# An antibody Fv against the bacterial UPF0102 protein COB30_12190

## The starting design

The starting design is an antibody Fv that sits across a helix and the C-terminal tail of its target, the bacterial UPF0102 protein COB30_12190. Every structure and effect here is computed, with no experimental confirmation.

Target: MVSPKKISGDLAEDAACTYLQSQGLMLIERNYLCKCGEIDLVMRQADCTVFVEVRFRKHSHYGSAAETVDWRKQKKLLATAARYLQQHSRAAKGPCRFDVMALSLKTPTRQNPEYHIDWIMDAFQA

Starting design: VH: QVQLQQPGTELVNPGASLKMSCKTSGYTSTNRGMHWVKQTPGQGLEWIGAINPKFGETSYSQKFKGKATLTTDTSSSTAYMQLSSLTSEDSAVYYCARVQLLTIYYWGQGTSVTVSS VL: QIVLTQSPSSLAVSVGEKVTLSCKSSQSLFDEDDDTNYLAWYQQKSGRSPKLLLHWNFGRASGVPDRFTGSGSGTDFTLTISSVKAEDLAVYYCQQFYESPRTFGGGTKLEIK

Here is the predicted structure of the unmutated complex.
Amino acid sequence: MVSPKKISGDLAEDAACTYLQSQGLMLIERNYLCKCGEIDLVMRQADCTVFVEVRFRKHSHYGSAAETVDWRKQKKLLATAARYLQQHSRAAKGPCRFDVMALSLKTPTRQNPEYHIDWIMDAFQA
Amino acid sequence: QVQLQQPGTELVNPGASLKMSCKTSGYTSTNRGMHWVKQTPGQGLEWIGAINPKFGETSYSQKFKGKATLTTDTSSSTAYMQLSSLTSEDSAVYYCARVQLLTIYYWGQGTSVTVSS
Amino acid sequence: QIVLTQSPSSLAVSVGEKVTLSCKSSQSLFDEDDDTNYLAWYQQKSGRSPKLLLHWNFGRASGVPDRFTGSGSGTDFTLTISSVKAEDLAVYYCQQFYESPRTFGGGTKLEIK
């Protein structure tokens, strides 16, 4: 059975994907999984492969959701992206970046959620 | 593609300071950090430090604290490294570089610095 | 800081030979959380900047031929060139990105007989 948290997370991921497509990114793959971890969205913008972490909070809180991606999680996501490029030679030929999509509800309605969207491009500085 | 352009050579006097540039062109975001690496025949490759252009946050190898100062100008997509109090031990090739997935993926052509005695 | 020791310091081989280059780390570069090693390999030809060869010890960078492979884990790593070509004349460096400061090995110079 799918939990209410998973349904809310799936809706936020759908909203993030739709928003990024409206900004000109093309969806390549969702929920890429390997031994290193999982990536929520793999997108393309021109020749750049864009890996996306979607962060969702049911209620808006003080502080950015992007500020809560701890260093261990960041390393795991970057390792997973490296594994993706090993398996996808066309993507490996171009540049890549990792973005964070931080979403929170504008209103607490579950039927037609509206989101505050904070798109942090190239969020994992190294 | 992504390119990092550096001046080719610099001849400088001992005791002087030198500020060298690294200009980024091609596809990249304004948030990506710039790394600097020194190369000498005796010491090989040495990481100097890095700067985050969005926030100006820096990190330095302990050996280069006080020797190197990293800055950026985001409006011109240019990073800078200043070397102070130059000696013959500072004669080297200096690379700017960008990281992708934590590895140093893009390298400038290097600036060859000669400190004359 | 983490010290990387490469061996041999140089070697000369004939075209077609298999070559193995060693990189030993003063501490483990393996992270159990992501099941990966934080090591990269670079190739530098004379008069040129370094070029990323292998990222994360397993992944070939764009344009790198499949004769280049990485192996090992923890503290002991090997770069293998399965059949050397004349164009492989270079110095090979390992580099750790497990912790700051990033450090490089001293390099292995590969010459072609």

Numbering runs sequentially along each chain and follows no antibody scheme. The light chain lies along the helix: its Asp31 and Asp33 form salt bridges with target Lys75 and Arg72, and its Trp56 and Phe58 cover the stretch from target Leu78 to Gln86. From CDR-H3, heavy Leu101 nestles against target Ala81, Ala82 and Cys96. CDR-H1 meets the tail, where heavy Arg32 pairs with target Asp122.

Each variant is built from and compared with the parent, the best design so far.

## The light loops on the helix and the heavy loops at the tail

Variant 1 combines heavy Lys54Arg and light Asp34Thr. Predicted binding moves upward relative to the parent. Heavy Lys54 has no stable partner, whereas arginine hydrogen-bonds to the backbone of target Met121. Light Thr34 keeps the aspartate's contacts with target Lys76 and Ala79 and adds Lys75, perhaps because its methyl group suits the hydrocarbon stems of the lysines. Heavy His35 loses its hydrogen bond to target Ala126. Both substitutions carry forward.

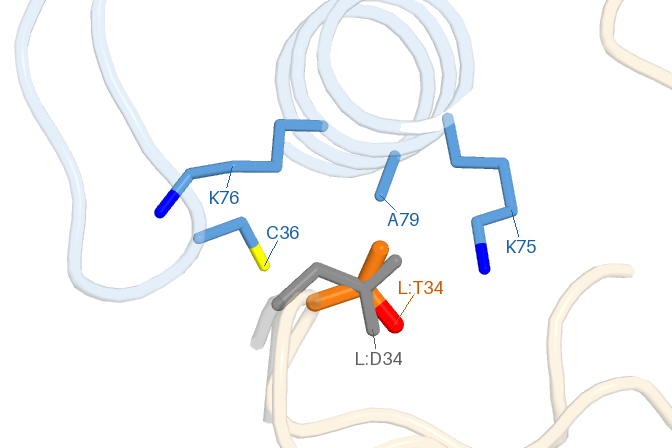
Light Asp34Thr beside target Lys75, Lys76 and Ala79, with the old side chain gray, the new one orange and target residues blue. Throughout, dashed lines are the polar contacts of just the one model drawn; a bond that most other predictions lack is treated as absent in the text.

Variant 2, containing heavy Ser29Tyr and heavy Arg54Lys, is predicted to bind more loosely. Heavy Ser29 only grazes target Asp122, and tyrosine rests against target Cys48 instead. The return to lysine gives up the bond to target Met121, and heavy Gln100 loses its bond to the backbone of target Cys96. The new packing may not repay these losses. The parent stays.

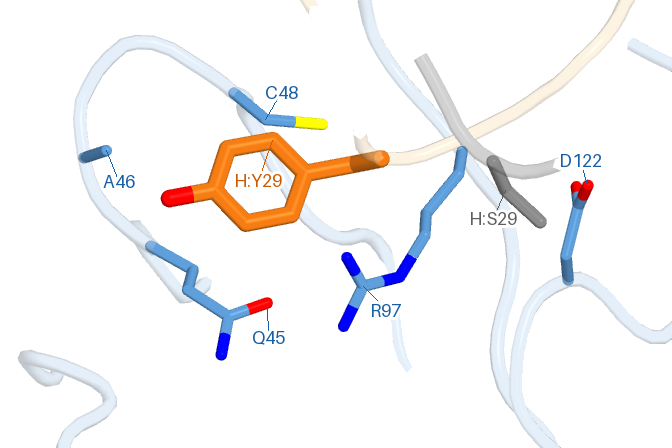
Heavy Ser29Tyr with target Cys48, Arg97 and Asp122.

Introducing light Thr34Tyr and light Gly59Asn in variant 3 is expected to lower binding sharply. Tyrosine hydrogen-bonds to the backbone of target Arg72 and keeps both lysine contacts, but leaves target Ala79. Asparagine lies against target Gln86, which glycine hardly reaches. The ring may be too bulky for this spot, though the contacts do not explain so large a drop. Neither substitution is kept.

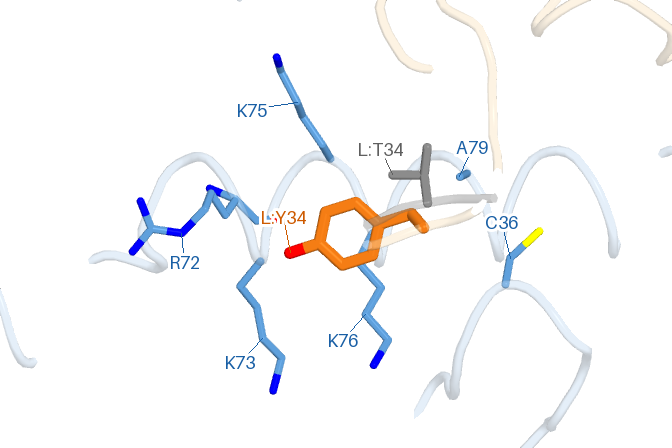
Light Thr34Tyr with target Arg72, Lys75, Lys76 and Ala79.

For variant 4, light Thr36Gln with light Arg60Gln, the computed binding call is a gain. Threonine only brushes target Ala79, while the longer Gln36 hydrogen-bonds to that residue's backbone and to target Arg83, and touches target Cys36. Light Gln60 skims target Ala92, where arginine makes no lasting contact. The backbone of light Asp35 also bonds to target Arg83. This polar network plausibly outweighs some lost packing by light Trp56 and Phe58 and a lost bond from heavy Gly33. This variant becomes the parent.

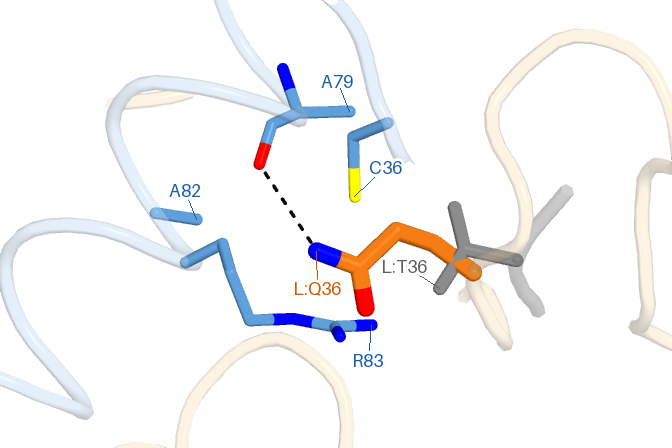
Light Thr36Gln with target Cys36, Ala79 and Arg83.

## CDR-H3 and the surrounding contacts

With the parent as the baseline, heavy Leu102Met plus light Gly59Ile raises predicted affinity in variant 5. Methionine keeps the leucine's contacts with target Leu78 and Ala126 and extends to Trp71. Isoleucine covers target Ala82 and Gln86, where glycine has no consistent contact. Both probably bury more nonpolar surface, and their shares cannot be separated. Light Asp33 recovers its salt bridge with target Arg72, while light Gln36 leaves target Cys36. Both substitutions join the parent.

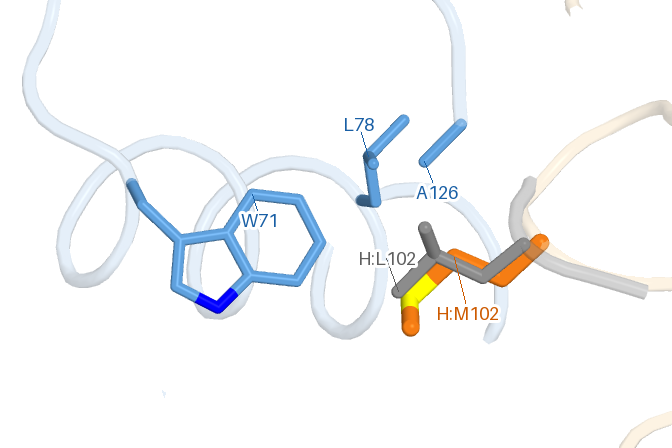
Heavy Leu102Met with target Trp71, Leu78 and Ala126.

Variant 6 pairs heavy Asn31Ser with heavy Leu101Val. For modelled binding, the pair is strongly detrimental. The parent's leucine spans target Ala81, Ala82, Leu85 and Cys96, but the shorter valine reaches only Leu78 and Ala82, which suggests an underfilled pocket. Heavy position 31 trades its hydrogen bond to target Met121 for a backbone bond to target Gln125. The parent is retained.

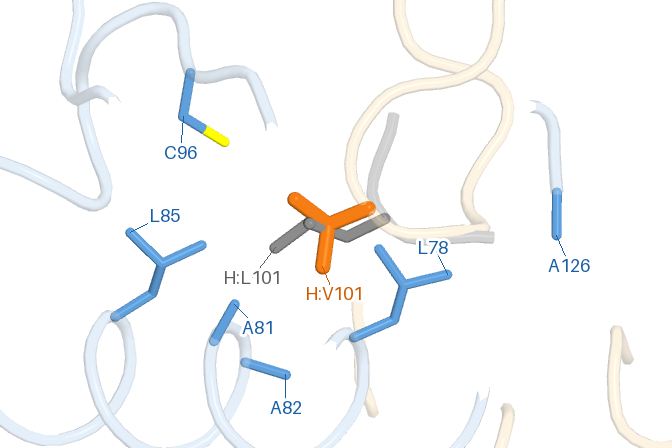
Heavy Leu101Val with target Leu78, Ala81, Ala82, Leu85 and Cys96.

After heavy Asn31Ser and heavy Gly33Phe in variant 7, predicted binding moves downward. Serine gives up the bond to target Met121 and finds no replacement. Phenylalanine lies against target Gln125 and Ala126 and still bonds to Gln125 through its backbone, but the glycine's backbone-to-backbone pairing is gone. Heavy Asn52 and Val99 lose their respective contacts with target Gln125 and Ala126, so the ring may be displacing the tail. Neither substitution advances.

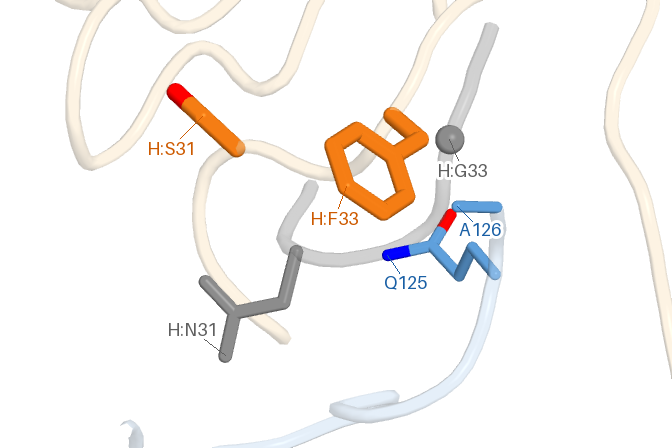
Heavy Asn31Ser and Gly33Phe with target Gln125 and Ala126, the old binder overlaid on the new pose.

Variant 8, containing heavy Gly33Phe and heavy Leu101Val, is predicted to bind far more loosely. The backbone pairing with target Gln125 is again altered, and valine touches target Leu78 and Cys96 while losing Ala81, Ala82 and Leu85. Heavy Met102 also slips off target Trp71. Both valine variants fall further than variant 7, which points to the valine without isolating it. The parent stays.

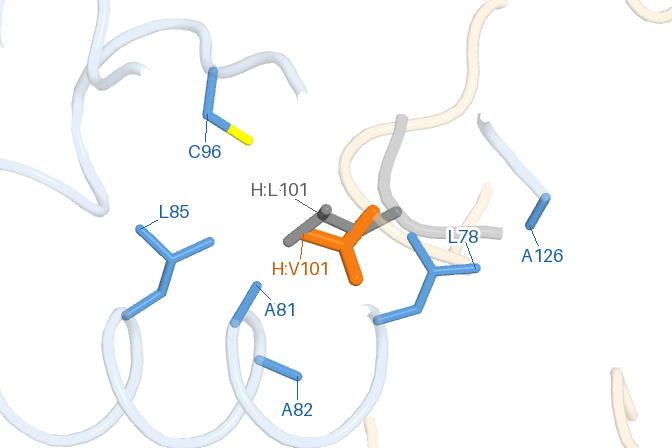
Heavy Leu101Val among target Leu78, Ala81, Leu85 and Cys96.

Introducing heavy Leu101Phe and light Ile59Val in variant 9 is expected to lower binding greatly. Phenylalanine adds target Phe51, Leu78, Arg97 and Phe98 to its neighbours but leaves Ala82. Light Val59 also leaves target Ala82, lying on Leu85 and Gln86. Wider contact need not mean a better fit, and the ring may be too large for the pocket. The variant is set aside.

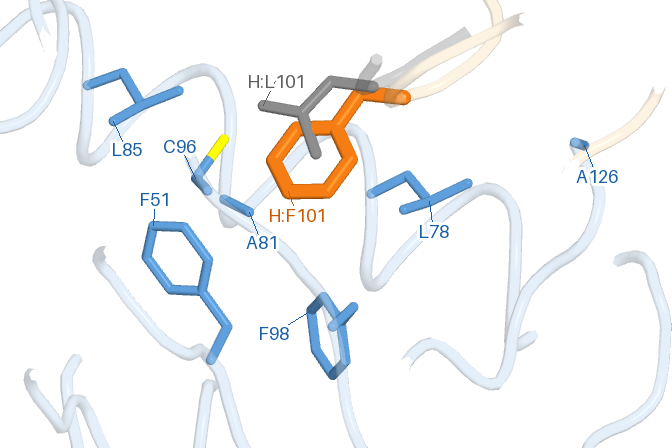
Heavy Leu101Phe with target Phe51, Leu78, Leu85, Cys96 and Phe98.

For variant 10, heavy Leu101Phe with light Tyr38Val, the computed call is a large loss. Here phenylalanine keeps all the leucine's partners and adds target Leu78, so its own contacts reveal no defect. Valine loses the tyrosine's contact with target Lys75. Heavy Met102 leaves target Ala126, and light Asp35 loses polar links to target Lys35 and Arg83. Crowding in the pocket and the missing light-chain ring could both contribute. The parent is unchanged.

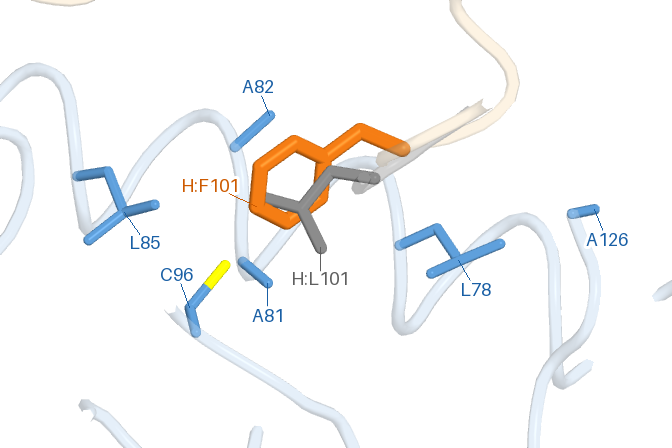
Heavy Leu101Phe with target Leu78, Ala81, Ala82, Leu85 and Cys96.

## The polar rim and the central pocket

Against the parent, heavy Ser29Thr plus light Tyr38Phe keeps predicted affinity near baseline in variant 11. Threonine preserves the hydrogen bond that the parent's serine now makes to target Asp122, though not its packing. Phenylalanine rests on target Lys75 as tyrosine does, suggesting that the ring matters more than its hydroxyl. Polar contacts elsewhere are both gained and lost. The parent stays.

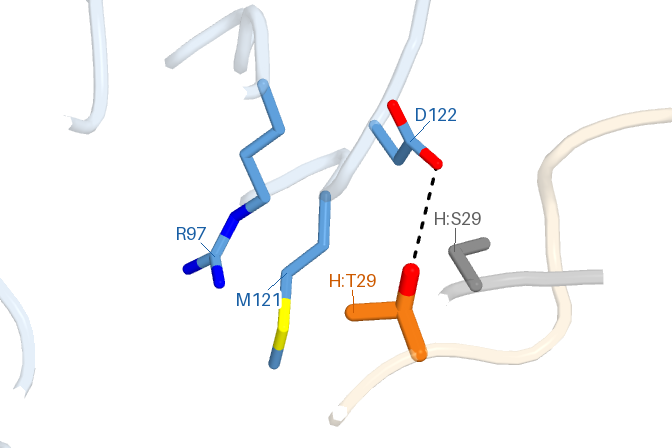
Heavy Ser29Thr with target Arg97, Met121 and Asp122.

Variant 12 carries heavy Leu101Met and light Phe58Tyr. For predicted binding, the pair is detrimental. Methionine holds target Ala81 and Cys96 and adds Leu78, but loses Ala82 and Leu85. Either ring at light position 58 touches target Gln86, so the likelier cause is that an unbranched chain fills the pocket less well. Neither substitution is kept.

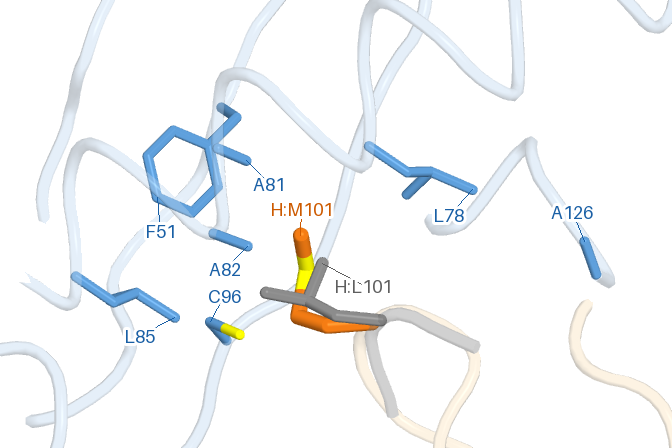
Heavy Leu101Met with target Leu78, Ala81, Ala82, Leu85 and Cys96.

After heavy Arg32Gly and light Ser62Thr in variant 13, modelled binding moves neither clearly up nor down. Threonine copies the serine's packing and hydrogen bond at target Lys93. Glycine gives up the arginine's salt bridge to target Asp122 and its bond to the backbone of target Cys96. New contacts may compensate, since heavy Tyr27, His35 and Arg54 now meet target Asp122, Gln125 and Ile120, respectively. The parent is retained.

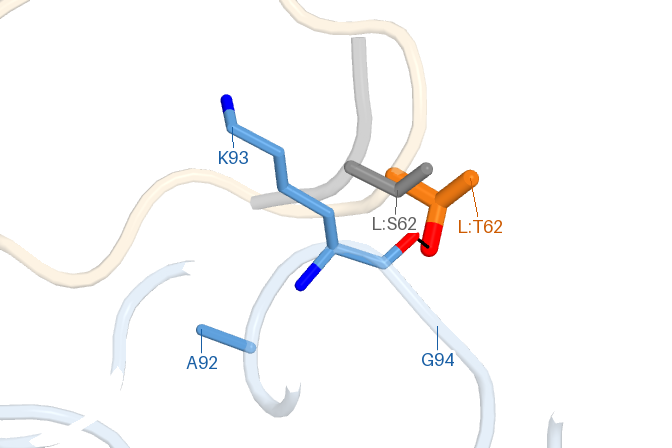
Light Ser62Thr with target Ala92, Lys93 and Gly94.

Variant 14, containing heavy Ser29Phe and heavy Arg32Tyr, is predicted to bind much more loosely. Phenylalanine loses the serine's hydrogen bond to target Asp122 and finds no stable partner. Tyrosine bonds to target Arg97 and touches Asp122, but cannot form a salt bridge. Since variant 13 tolerates losing the arginine, the cost may come from the added bulk or from removing both polar partners of the aspartate. The variant is dropped.

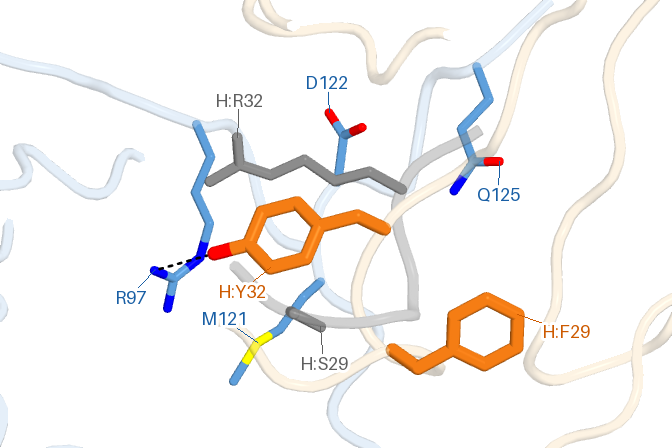
Heavy Arg32Tyr and Ser29Phe with target Arg97 and Asp122, the old binder overlaid on the new pose.

Introducing heavy Asn31Gln and heavy Leu101Ile in variant 15 is expected to lower binding. Glutamine exchanges the bond to target Met121 for a backbone bond to target Gln125, and heavy Asn52 and Val99 lose their packing on the tail. Isoleucine trades target Ala82 and Leu85 for Leu78. It matches leucine in size, so the position of the branch may matter too. The parent stays.

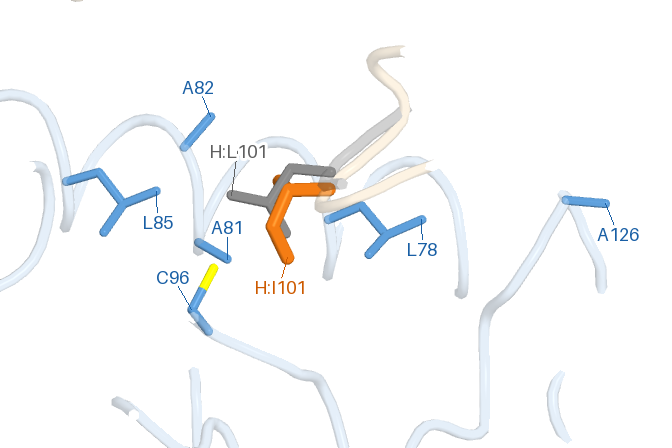
Heavy Leu101Ile with target Leu78, Ala81, Ala82, Leu85 and Cys96.

For variant 16, light Tyr38Lys with light Ser62Asn, the predicted call is a loss. Lysine gives up the ring's contact with target Lys75, and light Asp31 loses its salt bridge to the same residue, possibly because the added positive charge disturbs the pairing. Asparagine still touches target Lys93 but lacks the serine's bond to its backbone. Neither substitution carries forward.

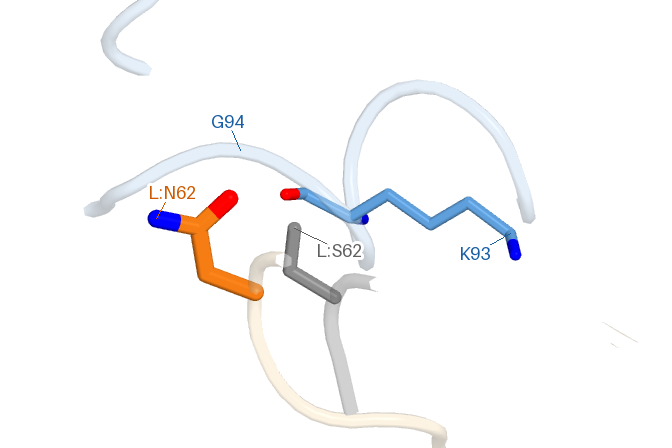
Light Ser62Asn with target Lys93 and Gly94.

## The whole interface

The best design is variant 5, predicted to bind far better than the start. It carries heavy Lys54Arg and Leu102Met, with light Asp34Thr, Thr36Gln, Gly59Ile and Arg60Gln.

Final design: VH: QVQLQQPGTELVNPGASLKMSCKTSGYTSTNRGMHWVKQTPGQGLEWIGAINPRFGETSYSQKFKGKATLTTDTSSSTAYMQLSSLTSEDSAVYYCARVQLMTIYYWGQGTSVTVSS VL: QIVLTQSPSSLAVSVGEKVTLSCKSSQSLFDEDTDQNYLAWYQQKSGRSPKLLLHWNFIQASGVPDRFTGSGSGTDFTLTISSVKAEDLAVYYCQQFYESPRTFGGGTKLEIK

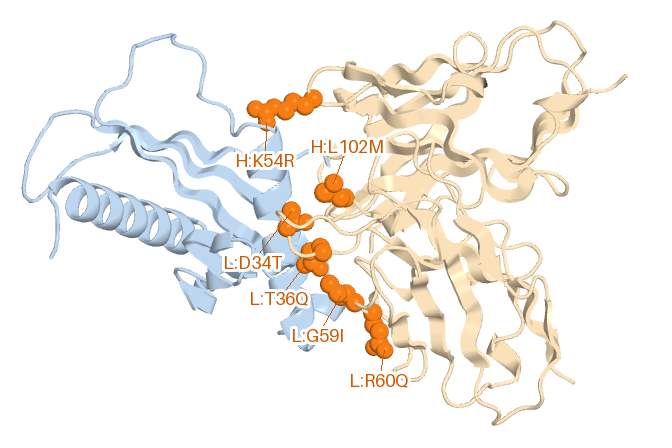
The final complex, with the target pale blue, the binder pale orange and side chains that differ from the start as orange spheres.

Because substitutions come in pairs, preferences at single positions are inferences. At the centre, the predictions favor leucine at heavy 101, against target Ala81, Ala82, Leu85 and Cys96. Every variant with valine, isoleucine, methionine or phenylalanine there fares worse. Around it they favor nonpolar reach, with heavy Met102 extending to target Trp71 and light Ile59 covering target Ala82 and Gln86.

Along the positively charged helix, the favored design keeps light Asp31, Asp33 and Asp35 for salt bridges, a compact threonine at light 34 and a hydrogen-bonding glutamine at light 36. Tyrosine or phenylalanine suits light 38, against target Lys75. Serine or threonine suits both light 62, at target Lys93, and heavy 29, at target Asp122. Heavy Asn31 and Gly33 hold the backbone of the tail, while heavy Arg32 appears dispensable. Heavy Arg54 and light Gln60 make no firm contact in the final complex, so their value is uncertain.

The predictions argue against bulky rings at heavy 29, heavy 33 and light 34, against removing the ring at light 38, and most consistently against reshaping heavy Leu101.